Researcher: The target is a DUF433 domain-containing protein from Halobacteria, and the site spans several of its helices and loops.

Target sequence: MSIIRDDDVLGGEPRIDGTRVGVRHVAARVIGGGQSPAQVADQFDVSLAEVYESLSHYYAHIEEMRELEQENEAAFERLRESSLKPKETVQ

Starting antibody Fv: VH: EVQLVQSGAEVKKPGESLKISCKGSGYSDFSSSVGWVRQMPGKGLEWMGIIRLRRSKIRYSPSFQGQVTISADKSITTAYLQWSSLKASDTAMYYCARLSMSYLEMYWGQGTLVTVSS VL: DIVMTQTPLSSPVTLGQPASISCRSSQSLLNLFLFNEISWLQQRPGQPPRLLIYDIKYRDSGVPDRFSGSGAGTDFTLKISRVEAEDVGVYYCMQSMWNLSTFGGGTKVEIK

In silico complex, binder last:
């Protein structure tokens, strides 16, 4: 199986074996960014098969993936709440 | 044992050409990208450009487009940075970096000092 | 173009005390999946840069646990919990979104 976990890499997040490319990174590009799997394979220098395996893993473990997304969102919201917001026109 | 070994220091005069090299070992050169970074004396790091070895696709940072040429010879796992006509303002340390998987892994060469003076 | 702004420019620190380095991007790096590609590099005097932290918070292999990264959106932080003599050098943040890469201006950490 091309998707593995190792506590010492990406904190144990699922990743393409032999790389630091996580399932999360692939999903962000394809699902979030609207790039084709072929474009993402080229960008990450991985095989198209590995991209599709990552997407398959994402949907097979959707609860875990959404928990990771929620944790990152919560960290972002704490940053917004914990300090004076700068007067910026772009955020 | 990933290693990037750069060619030795260069002392040149304005107008001369130069080609410096970055040879990699301990990795598959078909899956790697090599970036070139300039560090002017006492200054920070600047990306110059990147070559993706698998398809020899090159991308230059805008301020370096047309100023240098990036290339590679995949048969000997070597990337190159080349000037057709050096300027005194090209005096700097030049690093190569092996970039894997959207810059989530990085390995750096030892640097090549290029001195351009009249 | 994304501009990465680091503060402070210089951080003199007493041995054993903490140091904190901030990096702000000109555009949000947050996306639908809260995915961020911020890295931190260390450059000791006379040496090439070295990767410390990738993907905001994960330490590269062999990086001591006194180094930690955090942040989201436009604001990112590198912390050294107890500065040691070997930590003297310049620290850079770096972003990689949409195959774009830019460095912050650097922060010099030195012992006072």
């Amino acid at each position: 199986m091309s998707i593995i976990r190792d506590d010492d890499v990406l904190g144990g997040e699922p990743r393409i074996d032999g790389t630091r490319v996580g399932v999360r990174h692939v999903a962000a590009r394809v699902i979030g960014g609207g790039q084709s799997p072929a474009q993402v394979a080229d960008q990450f220098d991985v095989s198209l098969a590995e991209v599709y395996e990552s997407l398959s893993h994402y949907y097979a473990h959707i609860e875990e993936m959404r928990e990771l997304e929620q944790e990152n969102e919560a960290a972002f919201e704490r940053l917004r709440e914990s300090s004076l917001k700068p007067k910026e026109t772009v955020q | 044992e990933v290693q990037l070994v750069q060619s030795g220091a260069e002392v040149k005069k304005p107008g001369e050409s130069l080609k410096i090299s970055c040879k990699g070992s301990g990795y598959s050169d078909f899956s790697s990208s090599v970036g070139w970074v300039r560090q002017m004396p006492g200054k920070g790091l600047e990306w110059m450009g990147i070559i993706r070895l698998r398809r020899s696709k090159i991308r230059y940072s805008p301020s370096f487009q047309g100023q240098v040429t990036i290339s590679a010879d995949k048969s000997i796992t070597t990337a190159y940075l080349q000037w057709s006509s050096l300027k005194a303002s090209d005096t700097a340390m030049y690093y190569c970096a092996r970039l894997s998987m959207s810059y989530l892994e990085m390995y750096w060469g030892q640097g090549t000092l290029v001195t351009v003076s009249s | 173009d994304i501009v990465m702004t680091q503060t402070p420019l210089s951080s003199p620190v007493t041995l054993g005390q903490p140091a904190s380095i901030s990096c702000r991007s000109s555009q949000s790096l947050l996306n639908l999946f809260l995915f961020n590609e911020i890295s931190w590099l260390q450059q000791r005097p006379g040496q090439p840069p070295r990767l410390l932290i990738y993907d905001i918070k994960y330490r590269d292999s062999g990086v001591p646990d006194r180094f930690s990264g955090s942040g989201a959106g436009t604001d990112f932080t590198l912390k050294i919990s107890r500065v040691e003599a070997e930590d003297v050098g310049v620290y850079y943040c770096m972003q990689s979104m949409w195959n774009l890469s830019t460095f912050g201006g650097g922060t010099k950490v030195e012992i006072k």

Modeller: All structures and binding effects here are computed, and would need experiments to confirm them. H: and L: mark the antibody's heavy and light chains, each numbered sequentially; unprefixed residues are the target's. Each mutant is built on the running best and compared with it.

Researcher: Does H:R52K/L:N99F gain affinity?

Modeller: No, predicted affinity falls. H:Arg52 hydrogen-bonds to the Asp42 backbone, while L:Asn99 has no stable contact. The mutant cannot be placed reliably, so its contacts are unknown and neither substitution can be singled out.

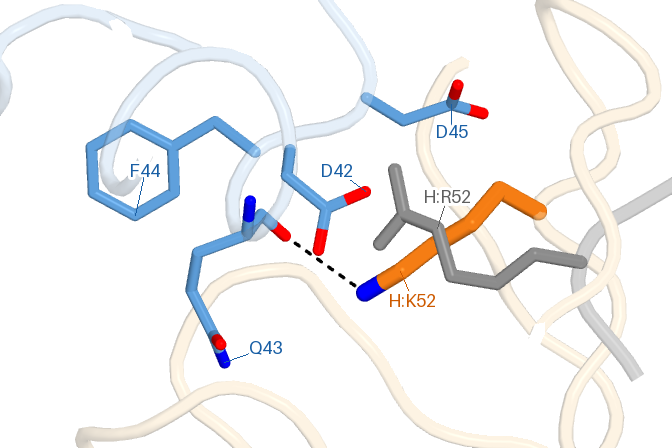
H:R52K near target Asp42 and Asp45, with the old side chain gray, the new one orange and target residues blue. Here and below, any dashes link polar atoms that lie close in one sampled model; only those that persist from model to model count as bonds in the text.

Researcher: How would you describe the impact of L:F33E/L:D60F/L:S96G?

Modeller: Negative, by prediction. Beforehand, L:Phe33 grazes Ala28 and Gly32, L:Asp60 forms a salt bridge with Arg20, and L:Ser96 makes no lasting contact. The new pose is uncertain, but phenylalanine cannot keep that bridge, which may contribute.

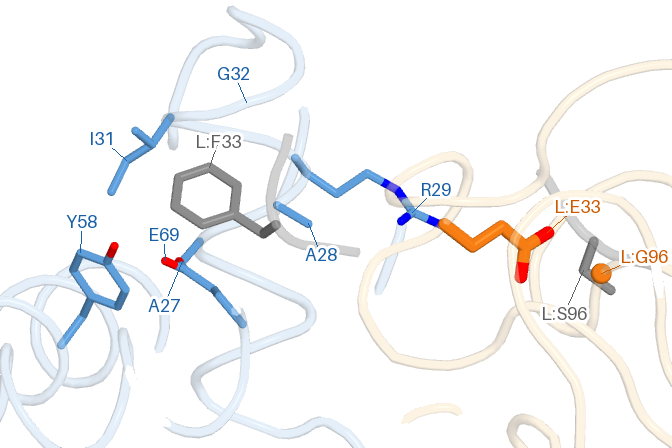
L:F33E/L:S96G overlaid on the earlier pose, with target Ala28 and Gly32.

Researcher: Is H:R52H/L:F35D deleterious to binding?

Modeller: Yes, it is modelled as deleterious, with no dependable pose. Histidine may fall short of the Asp42 backbone, and aspartate probably replaces L:Phe35's packing against His25 and Ala28 poorly.

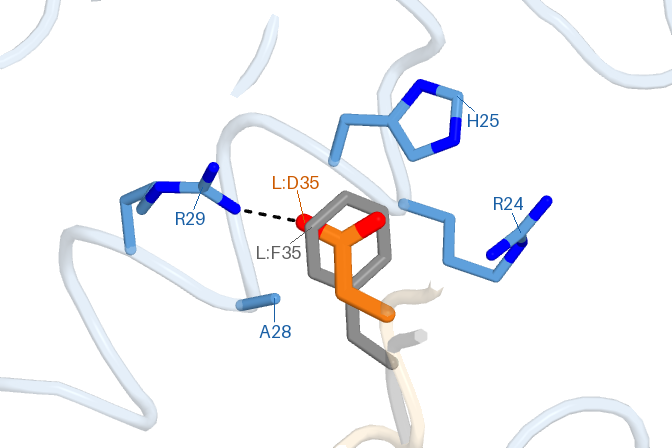
L:F35D near target His25 and Ala28.

Researcher: Is H:M101G a gain-of-affinity substitution?

Modeller: Yes, predicted affinity improves, making this the running best. In CDR-H3, methionine lies against Thr19, Val21 and Asp45; glycine only brushes Val21 and Phe44. The pose shifts, trading the H:Arg54–Asp45 salt bridge for one between H:Lys57 and Asp42. Removing bulk may let the antibody settle more comfortably.

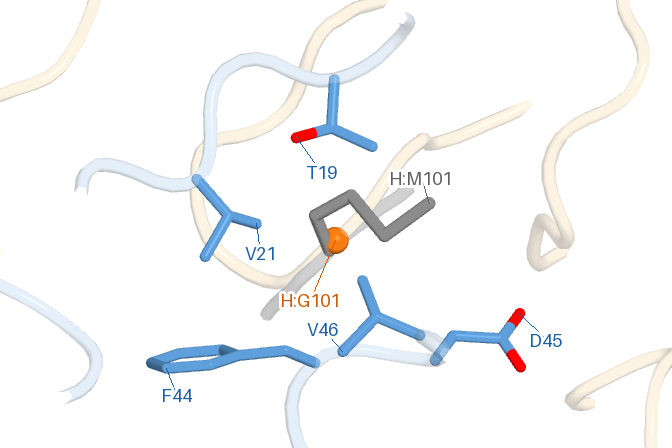
H:M101G near target Thr19, Val21, Phe44 and Asp45.

Researcher: What impact does H:S31K/L:F33D/L:Y58L have?

Modeller: A negative one is expected, and the new contacts are unresolved. H:Ser31 only skims Asp45, but L:Phe33 now rests on Ala28 and Gly32, and L:Tyr58 covers Leu10 and Gly11 while hydrogen-bonding to Glu13. Losing either ring could be costly.

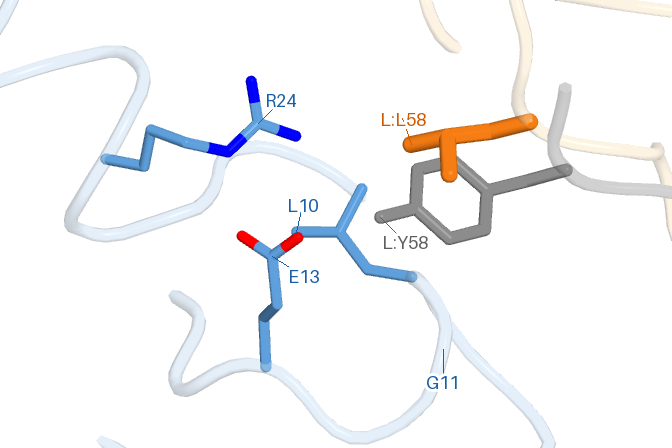
L:Y58L near target Leu10, Gly11 and Glu13.

Researcher: Is L:D60H/L:S61K deleterious?

Modeller: Yes, strongly so in the prediction. L:Asp60 pairs with Arg20, which L:Ser61 just reaches. No trustworthy pose emerges, but removing a negative charge and adding a positive one beside arginine plausibly turns attraction into repulsion.

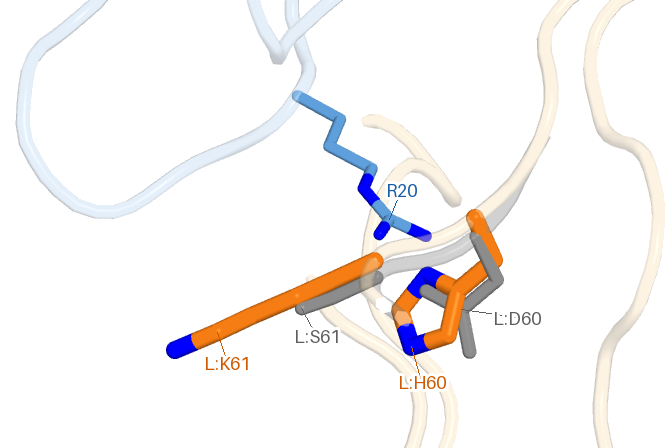
L:D60H/L:S61K overlaid on the earlier pose, with target Arg20.

Researcher: Does H:S32R/L:L32F gain affinity?

Modeller: Yes, computed affinity improves, and both are kept. H:Ser32's backbone hydrogen bond to Asp45 gives way to a bond from H:Arg32 to the Gly18 backbone, perhaps through arginine's longer reach. Neither L:Leu32 nor L:Phe32 makes steady contact here, though either substitution could contribute.

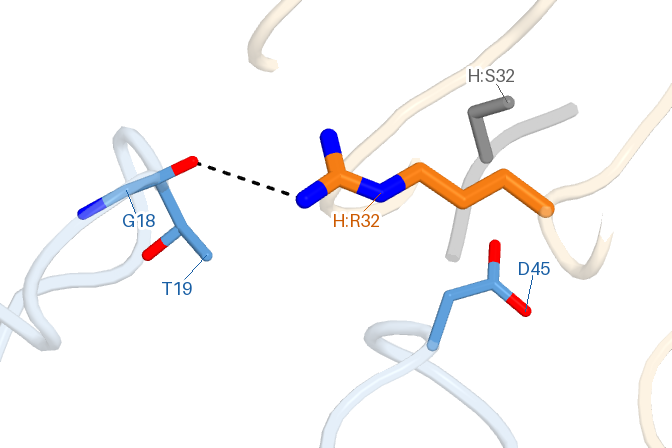
H:S32R near target Gly18, Thr19 and Asp45.

Researcher: How would you describe the impact of H:S100D/L:L34G?

Modeller: Positive, as modelled, so both carry forward. Neither old residue holds the target, nor does H:Asp100, but the L:Gly34 backbone hydrogen-bonds to Asn72. Glycine's flexibility may let CDR-L1 approach that helix. Elsewhere, L:Tyr58 bonds to the Leu10 backbone and L:Ala72 meets Ala75, while H:Arg32 loses its bond to Gly18.

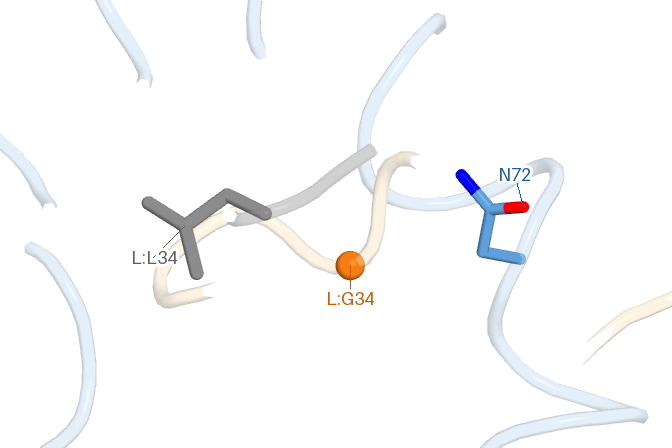
L:L34G near target Asn72, with the old binder overlaid on the new pose.

Researcher: Is L:D60E deleterious?

Modeller: Yes, predicted binding is far weaker. The Arg20 salt bridge survives, but the pose shifts: H:Leu104 leaves Val21 and His25, and L:Tyr58 loses its Leu10 bond. New contacts, including H:Arg54 against Val46, apparently cannot compensate. Glutamate's extra methylene may preserve the bridge at the expense of the surrounding fit.

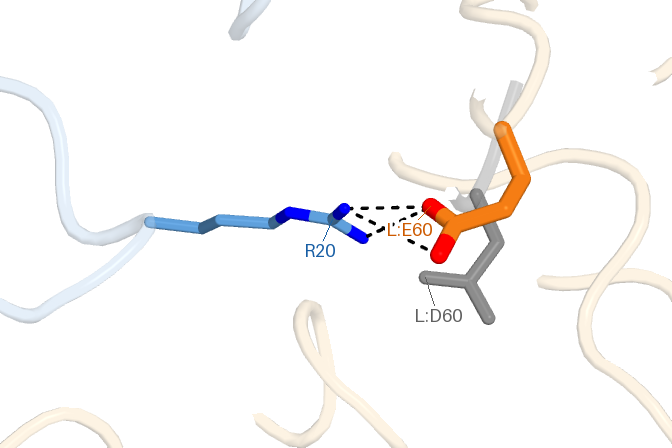
L:D60E near target Arg20.

Researcher: Does H:S102M/L:Y58D raise affinity?

Modeller: No, computed affinity drops sharply, leaving no reliable pose. H:Ser102 sits against Phe44, where methionine may crowd. Aspartate removes the ring that L:Tyr58 lays over Leu10 and Gly11, and could repel its former partner Glu13.

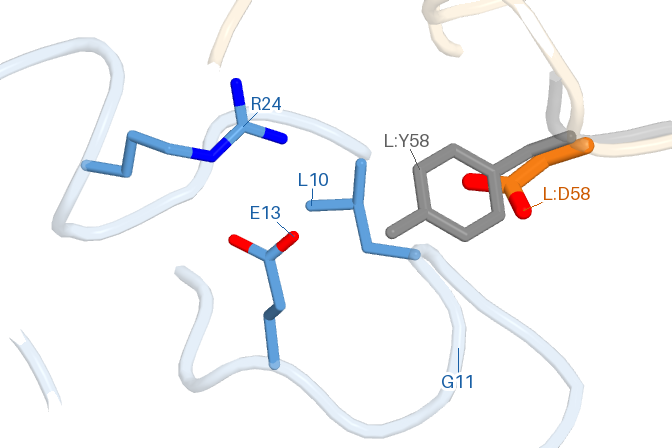
L:Y58D overlaid on the earlier pose, with target Leu10, Gly11 and Glu13.

Researcher: What is the impact of H:E105Y?

Modeller: Strongly negative, by prediction. H:Glu105 lies against Arg20, whereas tyrosine finds no stable contact. Neighbouring H:Leu104 loses its backbone bond to Arg20 and its packing with Val21 and His25, although H:Asp100 gains contacts with Thr19 and Arg20. The bulky ring seems to rearrange CDR-H3.

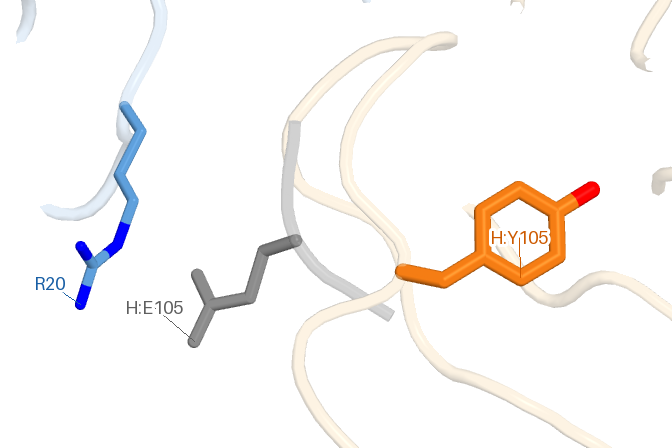
H:E105Y near target Arg20.

Researcher: Is L:F32V/L:E37W deleterious?

Modeller: Yes, severely, as modelled. By now L:Phe32 touches Gly32, while L:Glu37 packs against His25 and bridges to Arg29. The mutant's placement is unclear, but valine has less reach, and tryptophan puts bulk where a charge pair was.

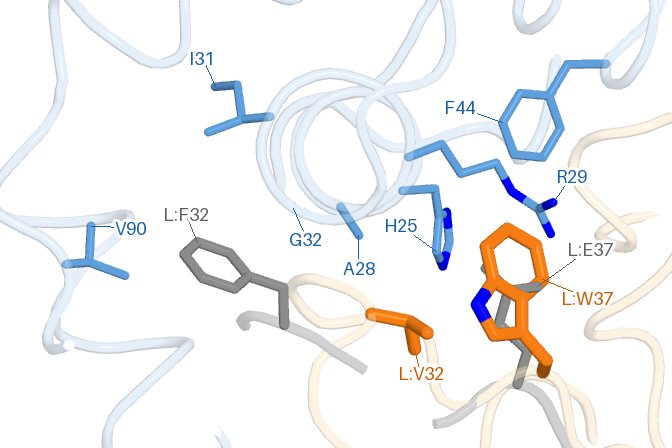
L:F32V/L:E37W overlaid on the earlier pose, with target His25, Arg29 and Gly32.

Researcher: Does H:R54M/L:Y54R/L:Y58F gain affinity?

Modeller: No, expected affinity is much lower, and the pose is unresolved. The substitutions threaten hydrogen bonds from H:Arg54 to the Asp45 backbone, both tyrosines to the Leu10 backbone, and L:Tyr58 to Glu13. L:Tyr54 also leans on Leu10 and Arg20, and the latter might repel an incoming arginine.

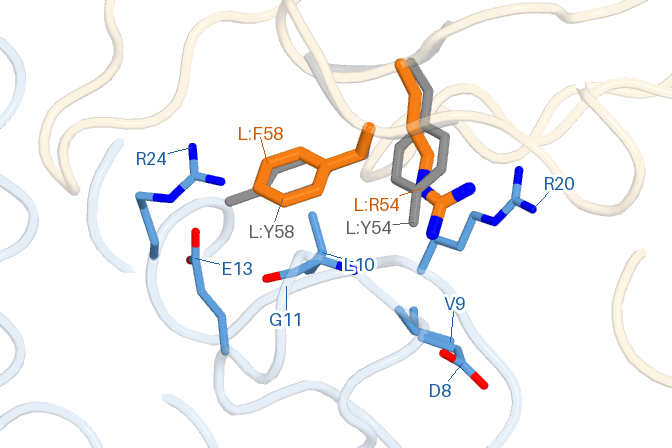
L:Y54R/L:Y58F overlaid on the earlier pose, with target Leu10, Glu13 and Arg20.

Researcher: How does H:F30R/H:R52K/H:S102N affect binding?

Modeller: Positively, by prediction; it becomes the running best. Where H:Phe30 has no regular partner, arginine bridges to Glu50, bonds to the Asp17 backbone and lies against Thr19. H:Lys52 keeps arginine's packing with Asp42, adding a bond to its backbone and a salt bridge to Asp45. H:Asn102 extends serine's Phe44 contact to Gln43. Positive charges appear to suit this acidic patch, though H:R52K also occurs in an earlier, poorer mutant, so its own effect is unknown.

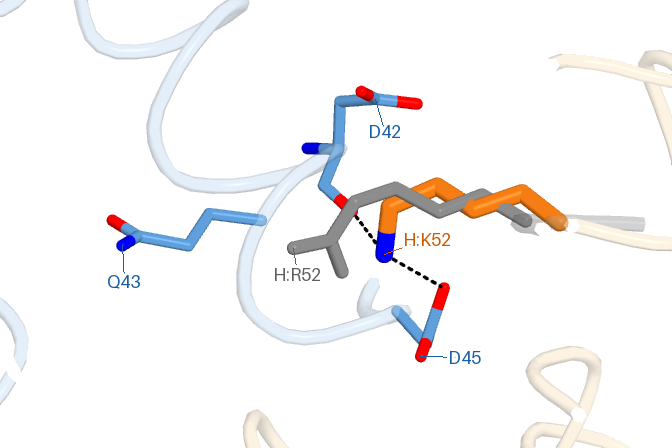
H:R52K near target Asp42, Gln43 and Asp45.

Researcher: Is H:E105P/L:F35I deleterious?

Modeller: Yes, a large loss is predicted. Proline gives up H:Glu105's Arg20 contact. L:Phe35 now nestles among Arg24, Leu68, Glu69 and Asn72; isoleucine instead meets Arg24, His25 and Ala28. H:Lys52 also loses its Asp45 bridge, and L:Asp55 comes near like-charged Glu13, suggesting a disturbance across the interface.

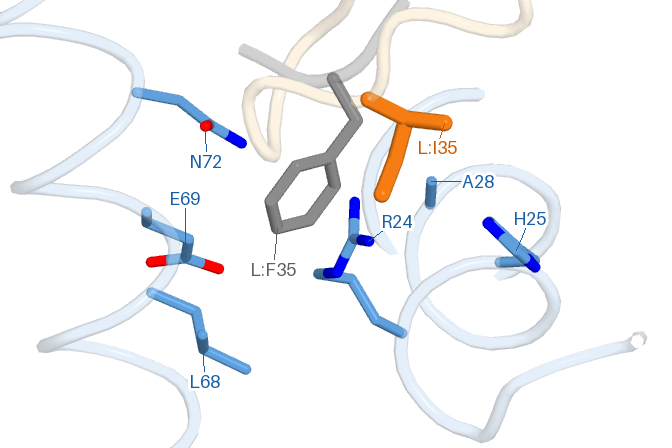
L:F35I near target Arg24, His25, Leu68 and Asn72.

Researcher: Does H:G101M/H:N102S/L:K57S improve affinity?

Modeller: No, modelled affinity falls steeply, without a credible pose. H:Gly101 lightly touches Val21, Phe44 and Asp45, H:Asn102 rests on Gln43 and Phe44, and L:Lys57 has no steady partner. Restoring methionine plausibly undoes glycine's benefit, though the other substitutions may matter too.

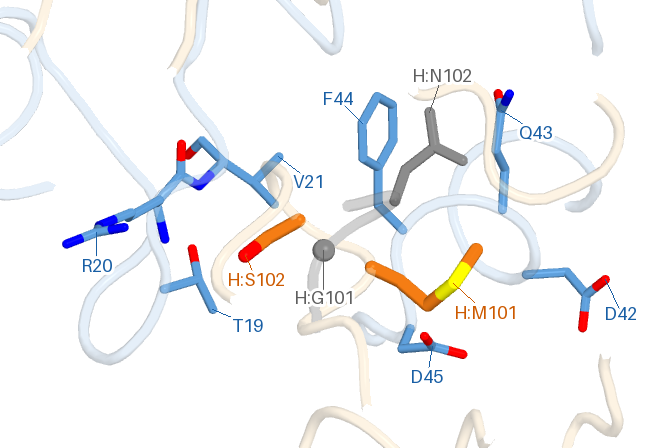
H:G101M/H:N102S overlaid on the earlier pose, with target Val21, Gln43 and Phe44.

Researcher: How would you describe the impact of H:R32H/H:L104Y/L:F35R?

Modeller: Very negative, as computed, with the new contacts undetermined. H:Arg32 merely grazes Asp45, but H:Leu104 fits against Arg20, Val21 and His25, where tyrosine may be too large. Replacing L:Phe35 with arginine could put positive charge against Arg24.

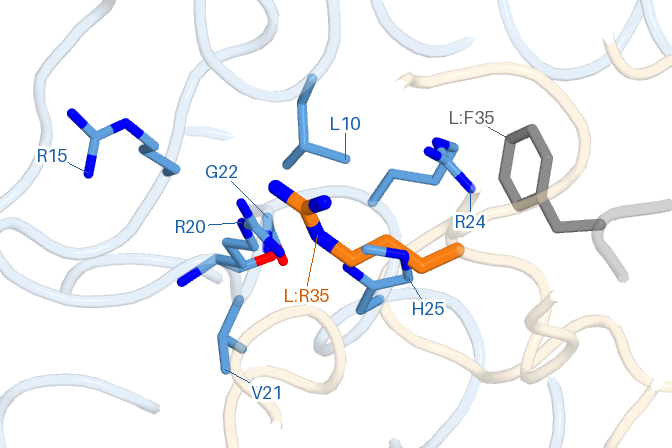
L:F35R overlaid on the earlier pose, with target Arg20, Arg24 and His25.

Researcher: Which design is best overall?

Modeller: The one carrying H:F30R/H:S32R/H:R52K/H:S100D/H:M101G/H:S102N and L:L32F/L:L34G. It is predicted to be far better than the start, with a confidently modelled interface.

Final sequence: VH: EVQLVQSGAEVKKPGESLKISCKGSGYSDRSRSVGWVRQMPGKGLEWMGIIKLRRSKIRYSPSFQGQVTISADKSITTAYLQWSSLKASDTAMYYCARLDGNYLEMYWGQGTLVTVSS VL: DIVMTQTPLSSPVTLGQPASISCRSSQSLLNFFGFNEISWLQQRPGQPPRLLIYDIKYRDSGVPDRFSGSGAGTDFTLKISRVEAEDVGVYYCMQSMWNLSTFGGGTKVEIK

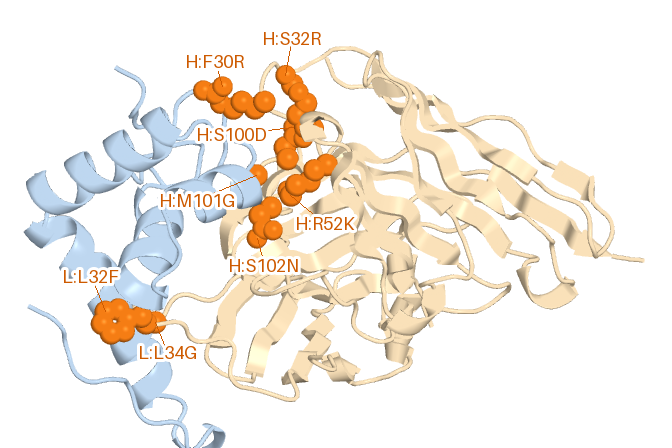
The final complex, with the target pale blue, the binder pale orange and side chains that differ from the start as orange spheres.

Researcher: What does this target want from a binder?

Modeller: The predictions favor matched charges: L:Glu37, L:Asp55 and L:Asp60 facing Arg29, Arg24 and Arg20, and H:Arg30, H:Lys52 and H:Lys57 facing Glu50, Asp45 and Asp42. They favor aromatic packing, with L:Tyr54 and L:Tyr58 on the Leu10 loop and L:Phe33 and L:Phe35 on the helices, and they favor keeping H:Leu104 and H:Glu105 against Arg20. Minimal bulk suits H:Gly101 and possibly L:Gly34.

They argue against stripping those rings or charges, lengthening L:Asp60 even to glutamate, or replacing H:Glu105 with tyrosine. Only H:M101G, L:D60E and H:E105Y appear alone, so the other preferences are less certain.